Computed substitutions in a helical minibinder against a LuxR-type helix-turn-helix domain

The target was an HTH luxR-type domain-containing protein from Erysipelotrichales, shown here as a sequence that may be one domain of the whole. Domains of this family typically bind DNA in bacterial transcription regulators.

Target sequence: MLRMIHCGKTVKQENQEHRRVDLCVEKLSGREWDIIGAIAYGMSNREIAEKMIFTEGTIRNYLSIILEKLQLRDRTQLAIWYLQSGAKLQPTY

The binder was a minibinder of 94 residues, and its starting form was the first current lead.

Starting design: QSERDLRAALKEIDKIVEAILFERKKYRKDPALFDKRVARAKAASDKALSSSEARARIRKKIDGFRVIFEQPLDEDRLDRLIDAIKLEFIAANQ

Folding the sequences together gives this model.
């Protein structure tokens, strides 16, 4: 079953940019959510790699894909989005 | 088994994960490269493990990456397989 794959641009209102990103979260895997959380709480790529038993290069690749999926520009925007609103959208398992 | 062998095995597993997630076009053009990644991971895993039972379980799980690679990407299935392999190495390194 095809879902809406593209994150539409919406007319900007208060916090509208966070709501647009919120609609993109359906593309995120559980692993990607774990990496987002680690980034948002201040872990470096090396620390994430050590904790999750990946190479640092693999973590950089995940970050690039996460930013692309959410259409966020950088790590700082990702962390701010997660802490302000994204955490509430994370599936619990 | 040494820490060095374990790290080498985990690096080979990472290269398979990268092939599936981030380099799919490259490996689709040359499936023999993917086969080489699988074979290298198996060899590194054998070297990192002392138990024939652990080697057999991990080799079987590493073969599972081929199924995931050949199908439309299922990231949840991939994540579960990655986790299962890493748990085997953690248990073996206790």
């Amino acid at each position: 079953m095809l879902r809406m794959i593209h994150c539409g641009k919406t007319v900007k209102q208060e916090n509208q940019e966070h709501r647009r990103v919120d609609l993109c979260v359906e593309k995120l895997s559980g692993r990607e959510w774990d990496i987002i959380g680690a980034i948002a709480y201040g872990m470096s790529n090396r620390e994430i790699a050590e904790k999750m038993i990946f190479t640092e290069g693999t973590i950089r690749n995940y970050l690039s894909i996460i930013l692309e999926k959410l259409q966020l520009r950088d790590r700082t925007q990702l962390a701010i989005w997660y802490l302000q609103s994204g955490a509430k959208l994370q599936p619990t398992y | 088994q040494s820490e060095r062998d374990l790290r080498a095995a985990l690096k080979e597993i990472d290269k398979i994960v990268e092939a599936i997630l981030f380099e799919r076009k490259k490996y689709r053009k040359d499936p023999a490269l993917f086969d080489k990644r699988v074979a290298r991971a198996k060899a590194a895993s054998d070297k990192a493990l002392s138990s024939s039972e652990a080697r057999a379980r991990i080799r079987k799980k590493i073969d599972g990456f081929r199924v995931i690679f050949e199908q439309p990407l299922d990231e949840d299935r991939l994540d579960r397989l990655i986790d299962a392999i890493k748990l085997e190495f953690i248990a073996a390194n206790q």

The site combined a loop surface, formed by target residues Ser29, Ile53, Phe54 and Thr55, with helical residues Arg31, Met52, Thr58, Asn61, Tyr62, Ile65 and Lys69. It therefore offered greasy side chains, hydroxyl groups and positive charge close together. The binder met it with helices 1 and 4. Structures and outcomes alike were computed: each result is a predicted shift in binding, and none was measured.

Candidate 1. The starting design received two substitutions, Asp14 to Glu in helix 1 and Asp79 to Ile in helix 4. Asp14 had packed on target Phe54 and Thr55, and its side chain had hydrogen-bonded to Thr58 and to both the side chain and backbone of Thr55. Asp79 had held target Arg31 through a salt bridge, packing and hydrogen bonds. The candidate underperformed the current lead in silico by a large margin. The new complex was not modelled with confidence, so its contacts cannot be described. Ile79 carries no charge to pair with Arg31, which probably contributed, although the two changes cannot be separated.

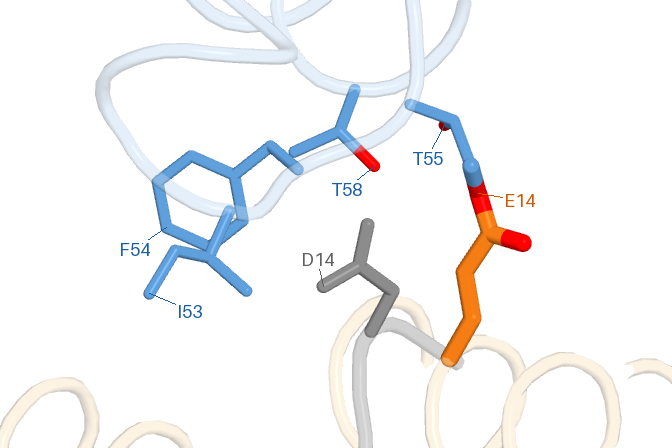
Asp14 to Glu, with the old side chain in gray, the new one in orange and target residues Ile53, Phe54, Thr55 and Thr58 in blue. Only one of the repeated predictions is pictured each time, with dashes for its possible hydrogen bonds; a bond that most other predictions lack is treated as absent in the text.

Candidate 2. Glu18 to Phe in helix 1 was combined with Asp83 to Glu in helix 4. In the current lead, still the starting design, Glu18 hydrogen-bonded to target Thr58 and Asp83 formed a salt bridge with target Arg31. The pair was computed to be strongly unfavorable. No reliable placement emerged for either new side chain. Phe18 cannot hydrogen-bond to Thr58 through its side chain, a plausible part of the loss; the share due to Glu83 is unknown.

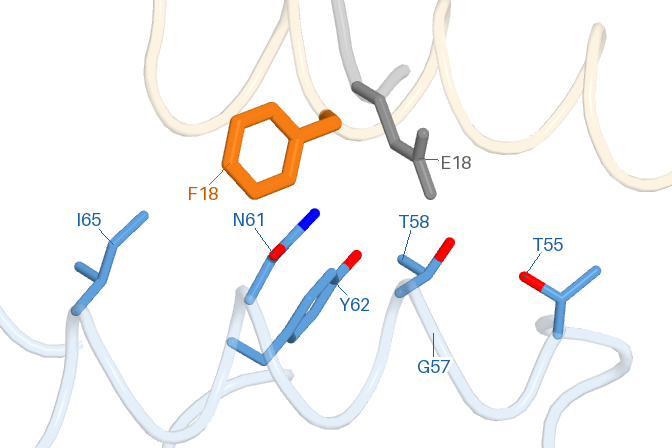
Glu18 to Phe, drawn with target residues Thr55, Gly57, Thr58, Asn61, Tyr62 and Ile65.

Candidate 3. Here the substitutions were Leu10 to Phe and Glu18 to Leu, both in helix 1. Leu10 had packed on target Ile53, while Glu18 had supplied the hydrogen bond to target Thr58. Against the unchanged lead, the candidate fell far behind in silico. The model left the new contacts uncertain. Leu18, being nonpolar, could not replace the hydrogen bond, which may explain some of the deficit, but Phe10 changed at the same time.

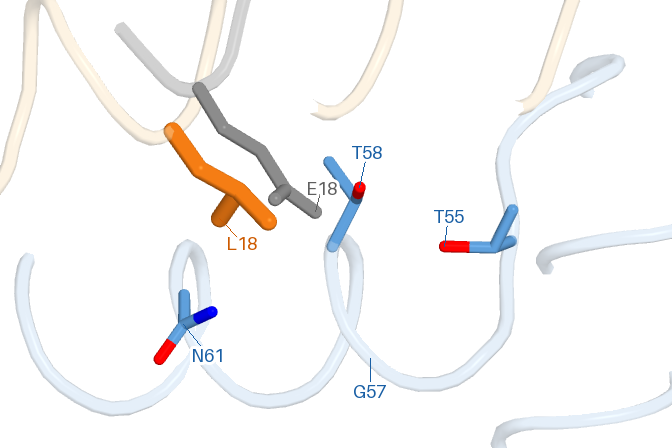
Glu18 to Leu, drawn with target residues Thr55, Gly57, Thr58 and Asn61.

Candidate 4. Two neighboring positions in helix 4 were altered, Asp79 to Ala and Ile82 to Phe. Asp79 had gripped target Arg31 by charge and hydrogen bonding, and Ile82 had packed on target Phe54. This combination was computed to be strongly unfavorable relative to the starting design, which remained the current lead. Its predicted pose was too uncertain to assign new contacts. Ala79 is small and uncharged, so a lost salt bridge to Arg31 is a likely factor; whether the larger Phe82 also did harm cannot be told.

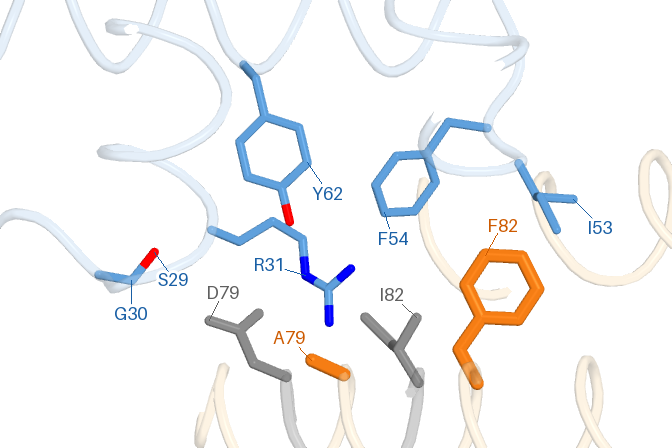
Asp79 to Ala and Ile82 to Phe, drawn with target residues Ser29, Gly30, Arg31, Ile53, Phe54 and Tyr62.

Candidate 5. Phe22 to Leu in helix 1 was joined by Glu75 to His in helix 4. Phe22 had packed on target Asn61, Tyr62 and Ile65. Glu75 had packed on target Ser29 and formed a salt bridge with target Lys69, but it also lay near the like charge of target Glu32. The candidate greatly underperformed the same lead in silico. Neither replacement could be placed with confidence. Leu22 is smaller than Phe and lacks its aromatic ring, so it may have filled the site poorly, though His75 could equally have played a part.

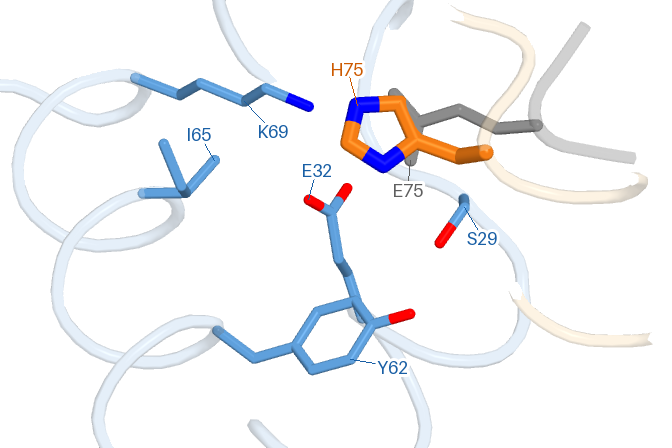
Glu75 to His, drawn with target residues Ser29, Glu32, Tyr62, Ile65 and Lys69.

Candidate 6. The substitutions were Glu18 to Thr in helix 1 and Asp76 to Tyr in helix 4. Glu18 had hydrogen-bonded to target Thr58; Asp76 had made only marginal contact with target Gly30. The result was plainly unfavorable in the computation, and the starting design stayed in the lead. Once more the modelled interface was not trustworthy in detail. Thr18 still had a hydroxyl able to hydrogen-bond, so lost polarity does not readily explain the result, and the cause remains open.

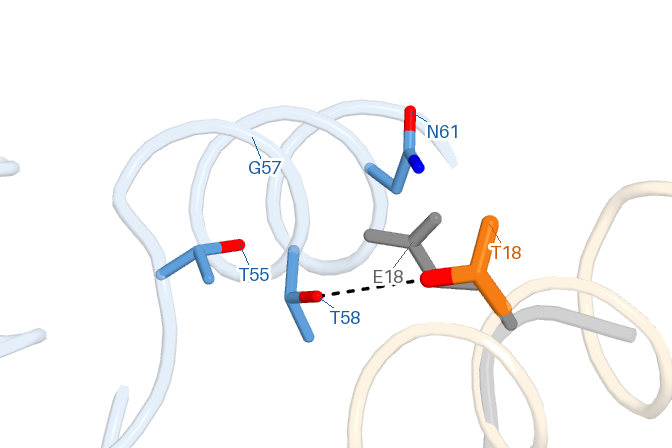
Glu18 to Thr, drawn with target residues Thr55, Gly57, Thr58 and Asn61.

Candidate 7. Asp14 to Trp in helix 1 was paired with Ile90 to Val near the end of helix 4. Asp14 had hydrogen-bonded to target Thr55 and Thr58 and packed on Phe54 and Thr55, and Ile90 had packed on target Ile53. In silico the candidate underperformed the unchanged lead by a wide margin. The prediction gave no dependable view of the altered contacts. Trp14 is far bulkier than Asp and has no negative charge, so it probably suited this partly polar spot badly; the effect of Val90 was not isolated.

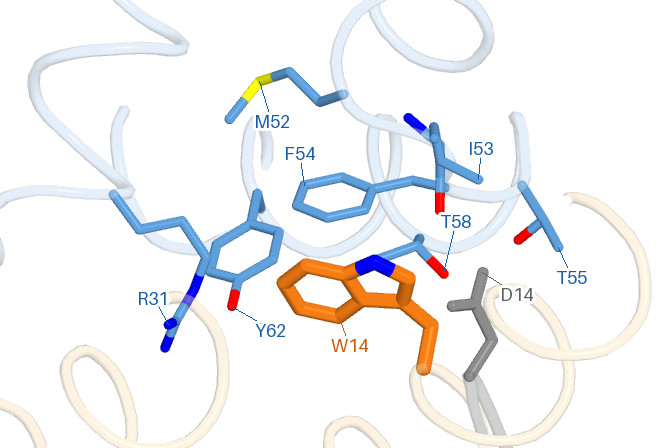
Asp14 to Trp, drawn with target residues Arg31, Met52, Ile53, Phe54, Thr55, Thr58 and Tyr62.

Candidate 8. In helix 4, Ile82 became Met and Lys86 became Thr. Ile82 had packed on target Phe54. Lys86 had packed on target Ile53, with its side chain hydrogen-bonded to the backbone of Met52 and Ile53. Compared with the starting design, still the current lead, the pair was computed to be highly unfavorable. The contacts of Met82 and Thr86 remained unresolved. Thr is much smaller than Lys and may have failed to keep its contacts, but the change at Ile82 prevents a firm assignment.

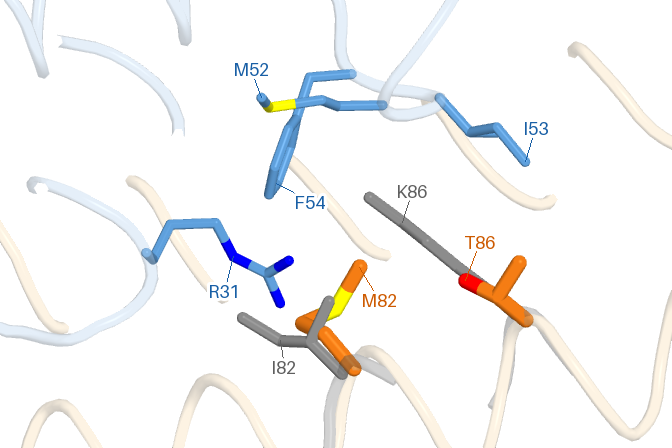
Lys86 to Thr and Ile82 to Met, laid onto the earlier design's pose with target residues Arg31, Met52, Ile53 and Phe54.

Candidate 9. Lys11 to Tyr in helix 1 was combined with Lys42 to Leu in helix 2. Lys11 had only grazed target Thr55, and Lys42 had no steady contact with the target. The candidate outperformed the starting design in silico and became the current lead, carrying both substitutions forward. Tyr11 still made only slight contact with Thr55, and Leu42 remained clear of the target. These contacts do not explain the gain, nor can it be credited to either change alone.

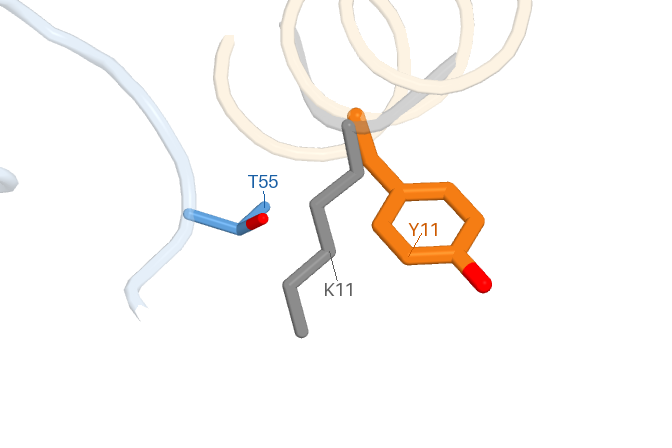
Lys11 to Tyr, drawn with target residue Thr55.

Candidate 10. A single substitution, Asp79 to Glu, was made in the new lead. Asp79 had formed a salt bridge with target Arg31, packed on it, and hydrogen-bonded with it through both its backbone and its side chain. The longer acid was computed to be unfavorable, by a plain margin, and was not carried forward. Glu79 still packed on Arg31 and hydrogen-bonded to its backbone, and gained a hydrogen bond to target Ser29, but the salt bridge was gone. Elsewhere, Ile90 lost its packing on target Ile53. The extra length probably placed the charge less well for Arg31.

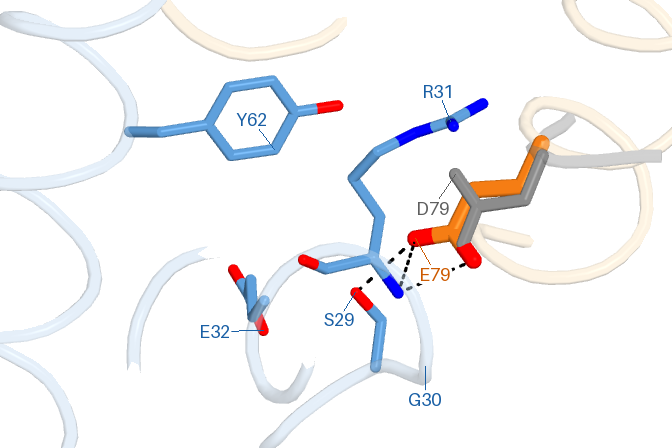
Asp79 to Glu, drawn with target residues Ser29, Gly30, Arg31, Glu32 and Tyr62.

Candidate 11. Glu18 to Asn was the only substitution made in the lead carrying Tyr11 and Leu42. Glu18 had hydrogen-bonded to target Thr58. The candidate outperformed that lead by a large margin in silico, and Asn18 was carried forward. It hydrogen-bonded to both Thr58 and Asn61 of the target, even as Ile90 lost its packing on target Ile53. A compact, neutral, polar side chain probably suited these two polar neighbors better than a charged one.

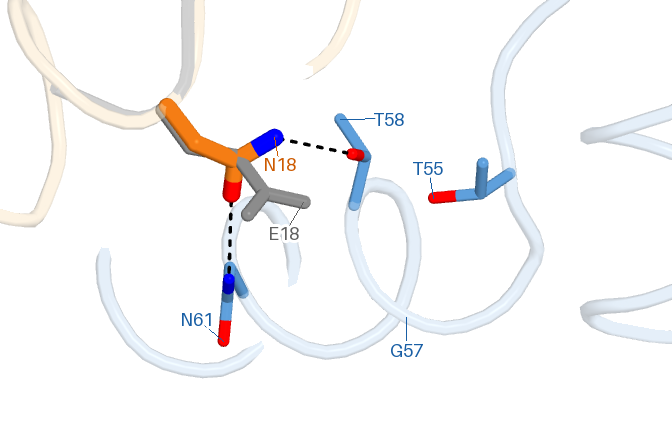
Glu18 to Asn, drawn with target residues Thr55, Gly57, Thr58 and Asn61.

Candidate 12. In the lead now bearing Asn18, Asp14 alone was changed to Phe. Asp14 had packed on target Thr55 and hydrogen-bonded to its side chain and backbone, as well as to Thr58. The substitution was computed to be strongly unfavorable. A confident arrangement for Phe14 was lacking. Its side chain cannot make those hydrogen bonds, which is the likeliest reason for the drop.

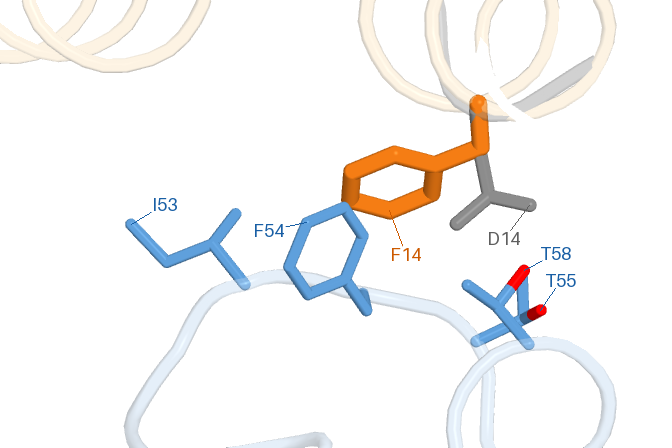
Asp14 to Phe, laid onto the earlier design's pose with target residues Ile53, Phe54, Thr55 and Thr58.

Candidate 13. Two helix 1 residues were replaced together, Asp14 by Ala and Phe22 by Met. Asp14 had hydrogen-bonded to target Thr55 and Thr58, and Phe22 had packed on target Asn61, Tyr62 and Ile65. The candidate trailed the Asn18-bearing lead by a large predicted margin. How the altered helix met the target could not be stated reliably. Ala14 has no polar group to replace the lost hydrogen bonds, and Met22 has no ring; either or both may have mattered.

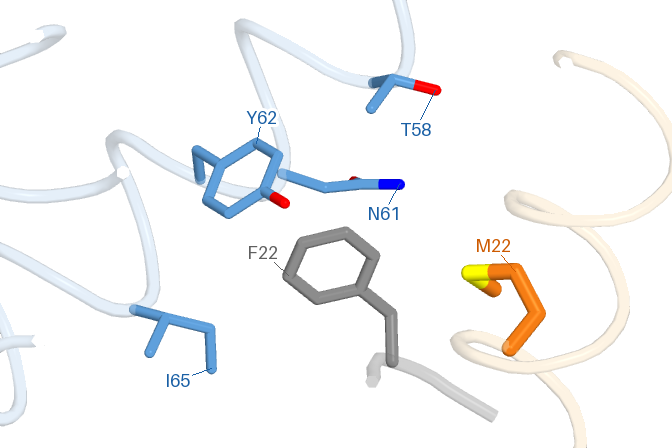
Phe22 to Met, laid onto the earlier design's pose with target residues Thr58, Asn61, Tyr62 and Ile65.

Candidate 14. Lys86 to Arg in helix 4 was made alone in the same lead. Lys86 had packed on target Ile53 and used its side chain to hydrogen-bond to the backbone of Met52 and Ile53. The candidate underperformed greatly in silico. Arg86 lost those contacts and lay close to the like charge of target Arg31, while Ile82 gained packing on Arg31. Repulsion between the two positive groups, together with the lost contacts, probably outweighed that gain.

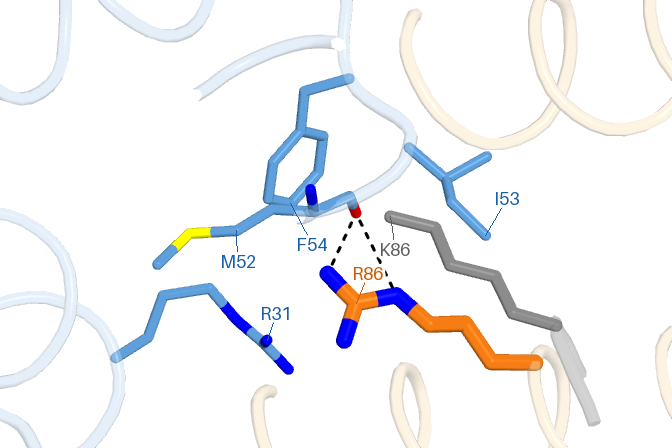
Lys86 to Arg, drawn with target residues Arg31, Met52, Ile53 and Phe54.

Candidate 15. Glu75 and Lys86, both in helix 4, were each changed to His. Glu75 had packed on target Ser29 and paired with Lys69, despite lying near the like-charged Glu32. Lys86 had packed on target Ile53 and hydrogen-bonded to the backbone of Met52 and Ile53. The pair was computed to be favorable, and both substitutions joined Tyr11, Leu42 and Asn18 in the current lead. His75 kept its packing on Ser29 but gave up the salt bridge; His86 kept its packing on Ile53 and its hydrogen bond to that residue's backbone. Relief from the like charge of Glu32 may have helped, but the contribution of each His is unknown.

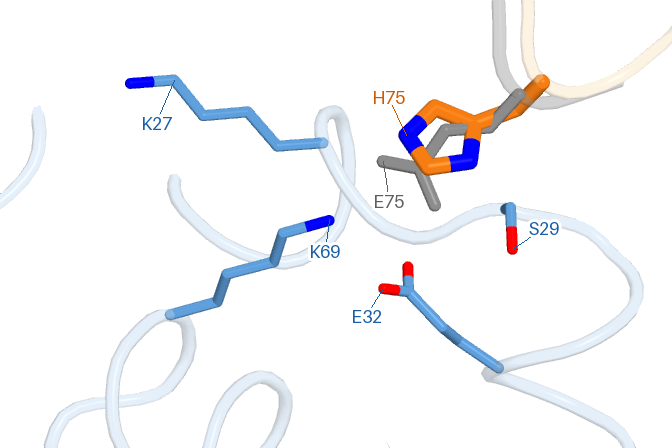
Glu75 to His, drawn with target residues Lys27, Ser29, Glu32 and Lys69.

Candidate 16. The lead with both His residues received Leu10 to Val and Phe22 to Ile in helix 1. Leu10 had packed on target Ile53, and Phe22 on target Asn61, Tyr62 and Ile65. The outcome was strongly unfavorable in silico. Val10 still packed on Ile53, whereas Ile22 kept Asn61 and Ile65 but lost Tyr62. New contacts from Asp79 to Ser29 and from Ile82 to Arg31 did not compensate. The smaller, nonaromatic Ile22 probably left Tyr62 poorly covered, although Val10 may also have contributed.

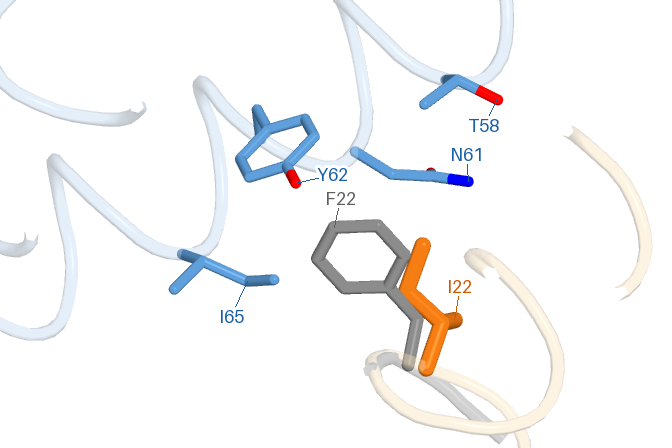
Phe22 to Ile, drawn with target residues Thr58, Asn61, Tyr62 and Ile65.

Candidate 17. Leu10 to His and Phe22 to Ser were introduced together into that same lead. Leu10 had covered target Ile53, and Phe22 had packed on Asn61, Tyr62 and Ile65. The candidate was computed to be far less favorable than the lead, which was retained. The pose was too doubtful for new contacts to be named. Ser22 is small and polar, so it probably could not replace the greasy surface of Phe; the effect of His10 remains entangled with it.

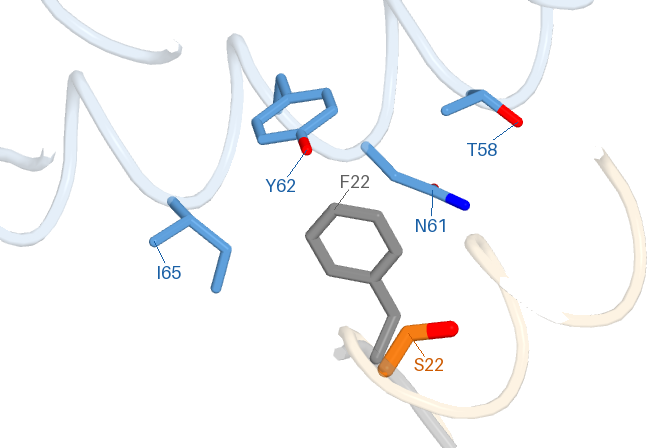
Phe22 to Ser, laid onto the earlier design's pose with target residues Thr58, Asn61, Tyr62 and Ile65.

The overall best was therefore the lead established by candidate 15, with Tyr11, Asn18, Leu42, His75 and His86. It outperformed the starting design by a large margin in silico, and its interface was predicted with confidence.

Final design: QSERDLRAALYEIDKIVNAILFERKKYRKDPALFDKRVARALAASDKALSSSEARARIRKKIDGFRVIFEQPLDHDRLDRLIDAIHLEFIAANQ

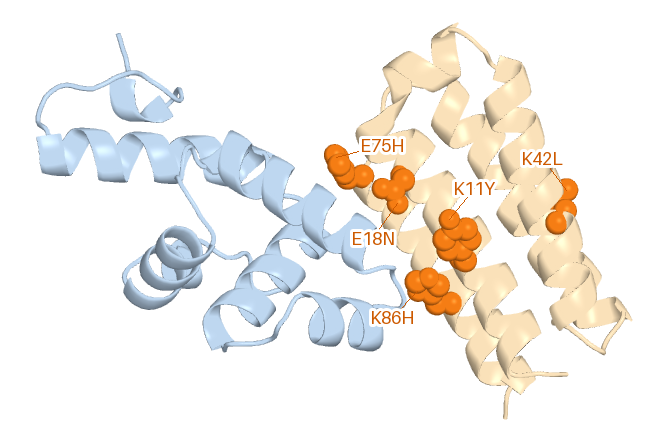
The whole final complex, with the target in pale blue, the binder in pale orange and the side chains that differ from the starting design as orange spheres.

What the predictions favored was a binder that matched the mixed character of this site. On helix 1, they favored Asp14, hydrogen-bonded to target Thr55 and Thr58: every replacement tried there lost, and Phe did so alone. Position 18 called for a compact, neutral, polar side chain, with Asn reaching Thr58 and Asn61; Phe, Leu and Thr lost there, each alongside another change. Phe22 was best kept as a large aromatic against Asn61, Tyr62 and Ile65, since Leu, Met, Ile and Ser all appeared in losing pairs. Leu10, facing Ile53, was likewise best left alone, with the same reservation.

On helix 4, the predictions favored Asp79 for its salt bridge to target Arg31, and even Glu, changed alone, was inferior. Asp83 offered a second negative charge to Arg31, though its replacement was never isolated. Ile82 and Ile90 supplied greasy contact to Phe54 and Ile53, and their replacements lost only in combination. At position 86, a side chain that packed on Ile53 and hydrogen-bonded to its backbone was favored; His did this in a winning pair, whereas Arg, placed near Arg31, was best avoided. His75 was acceptable beside Ser29 in that same pair, but its own value remained unsettled. Tyr11 and Leu42 were supported only together, for reasons the contacts did not reveal.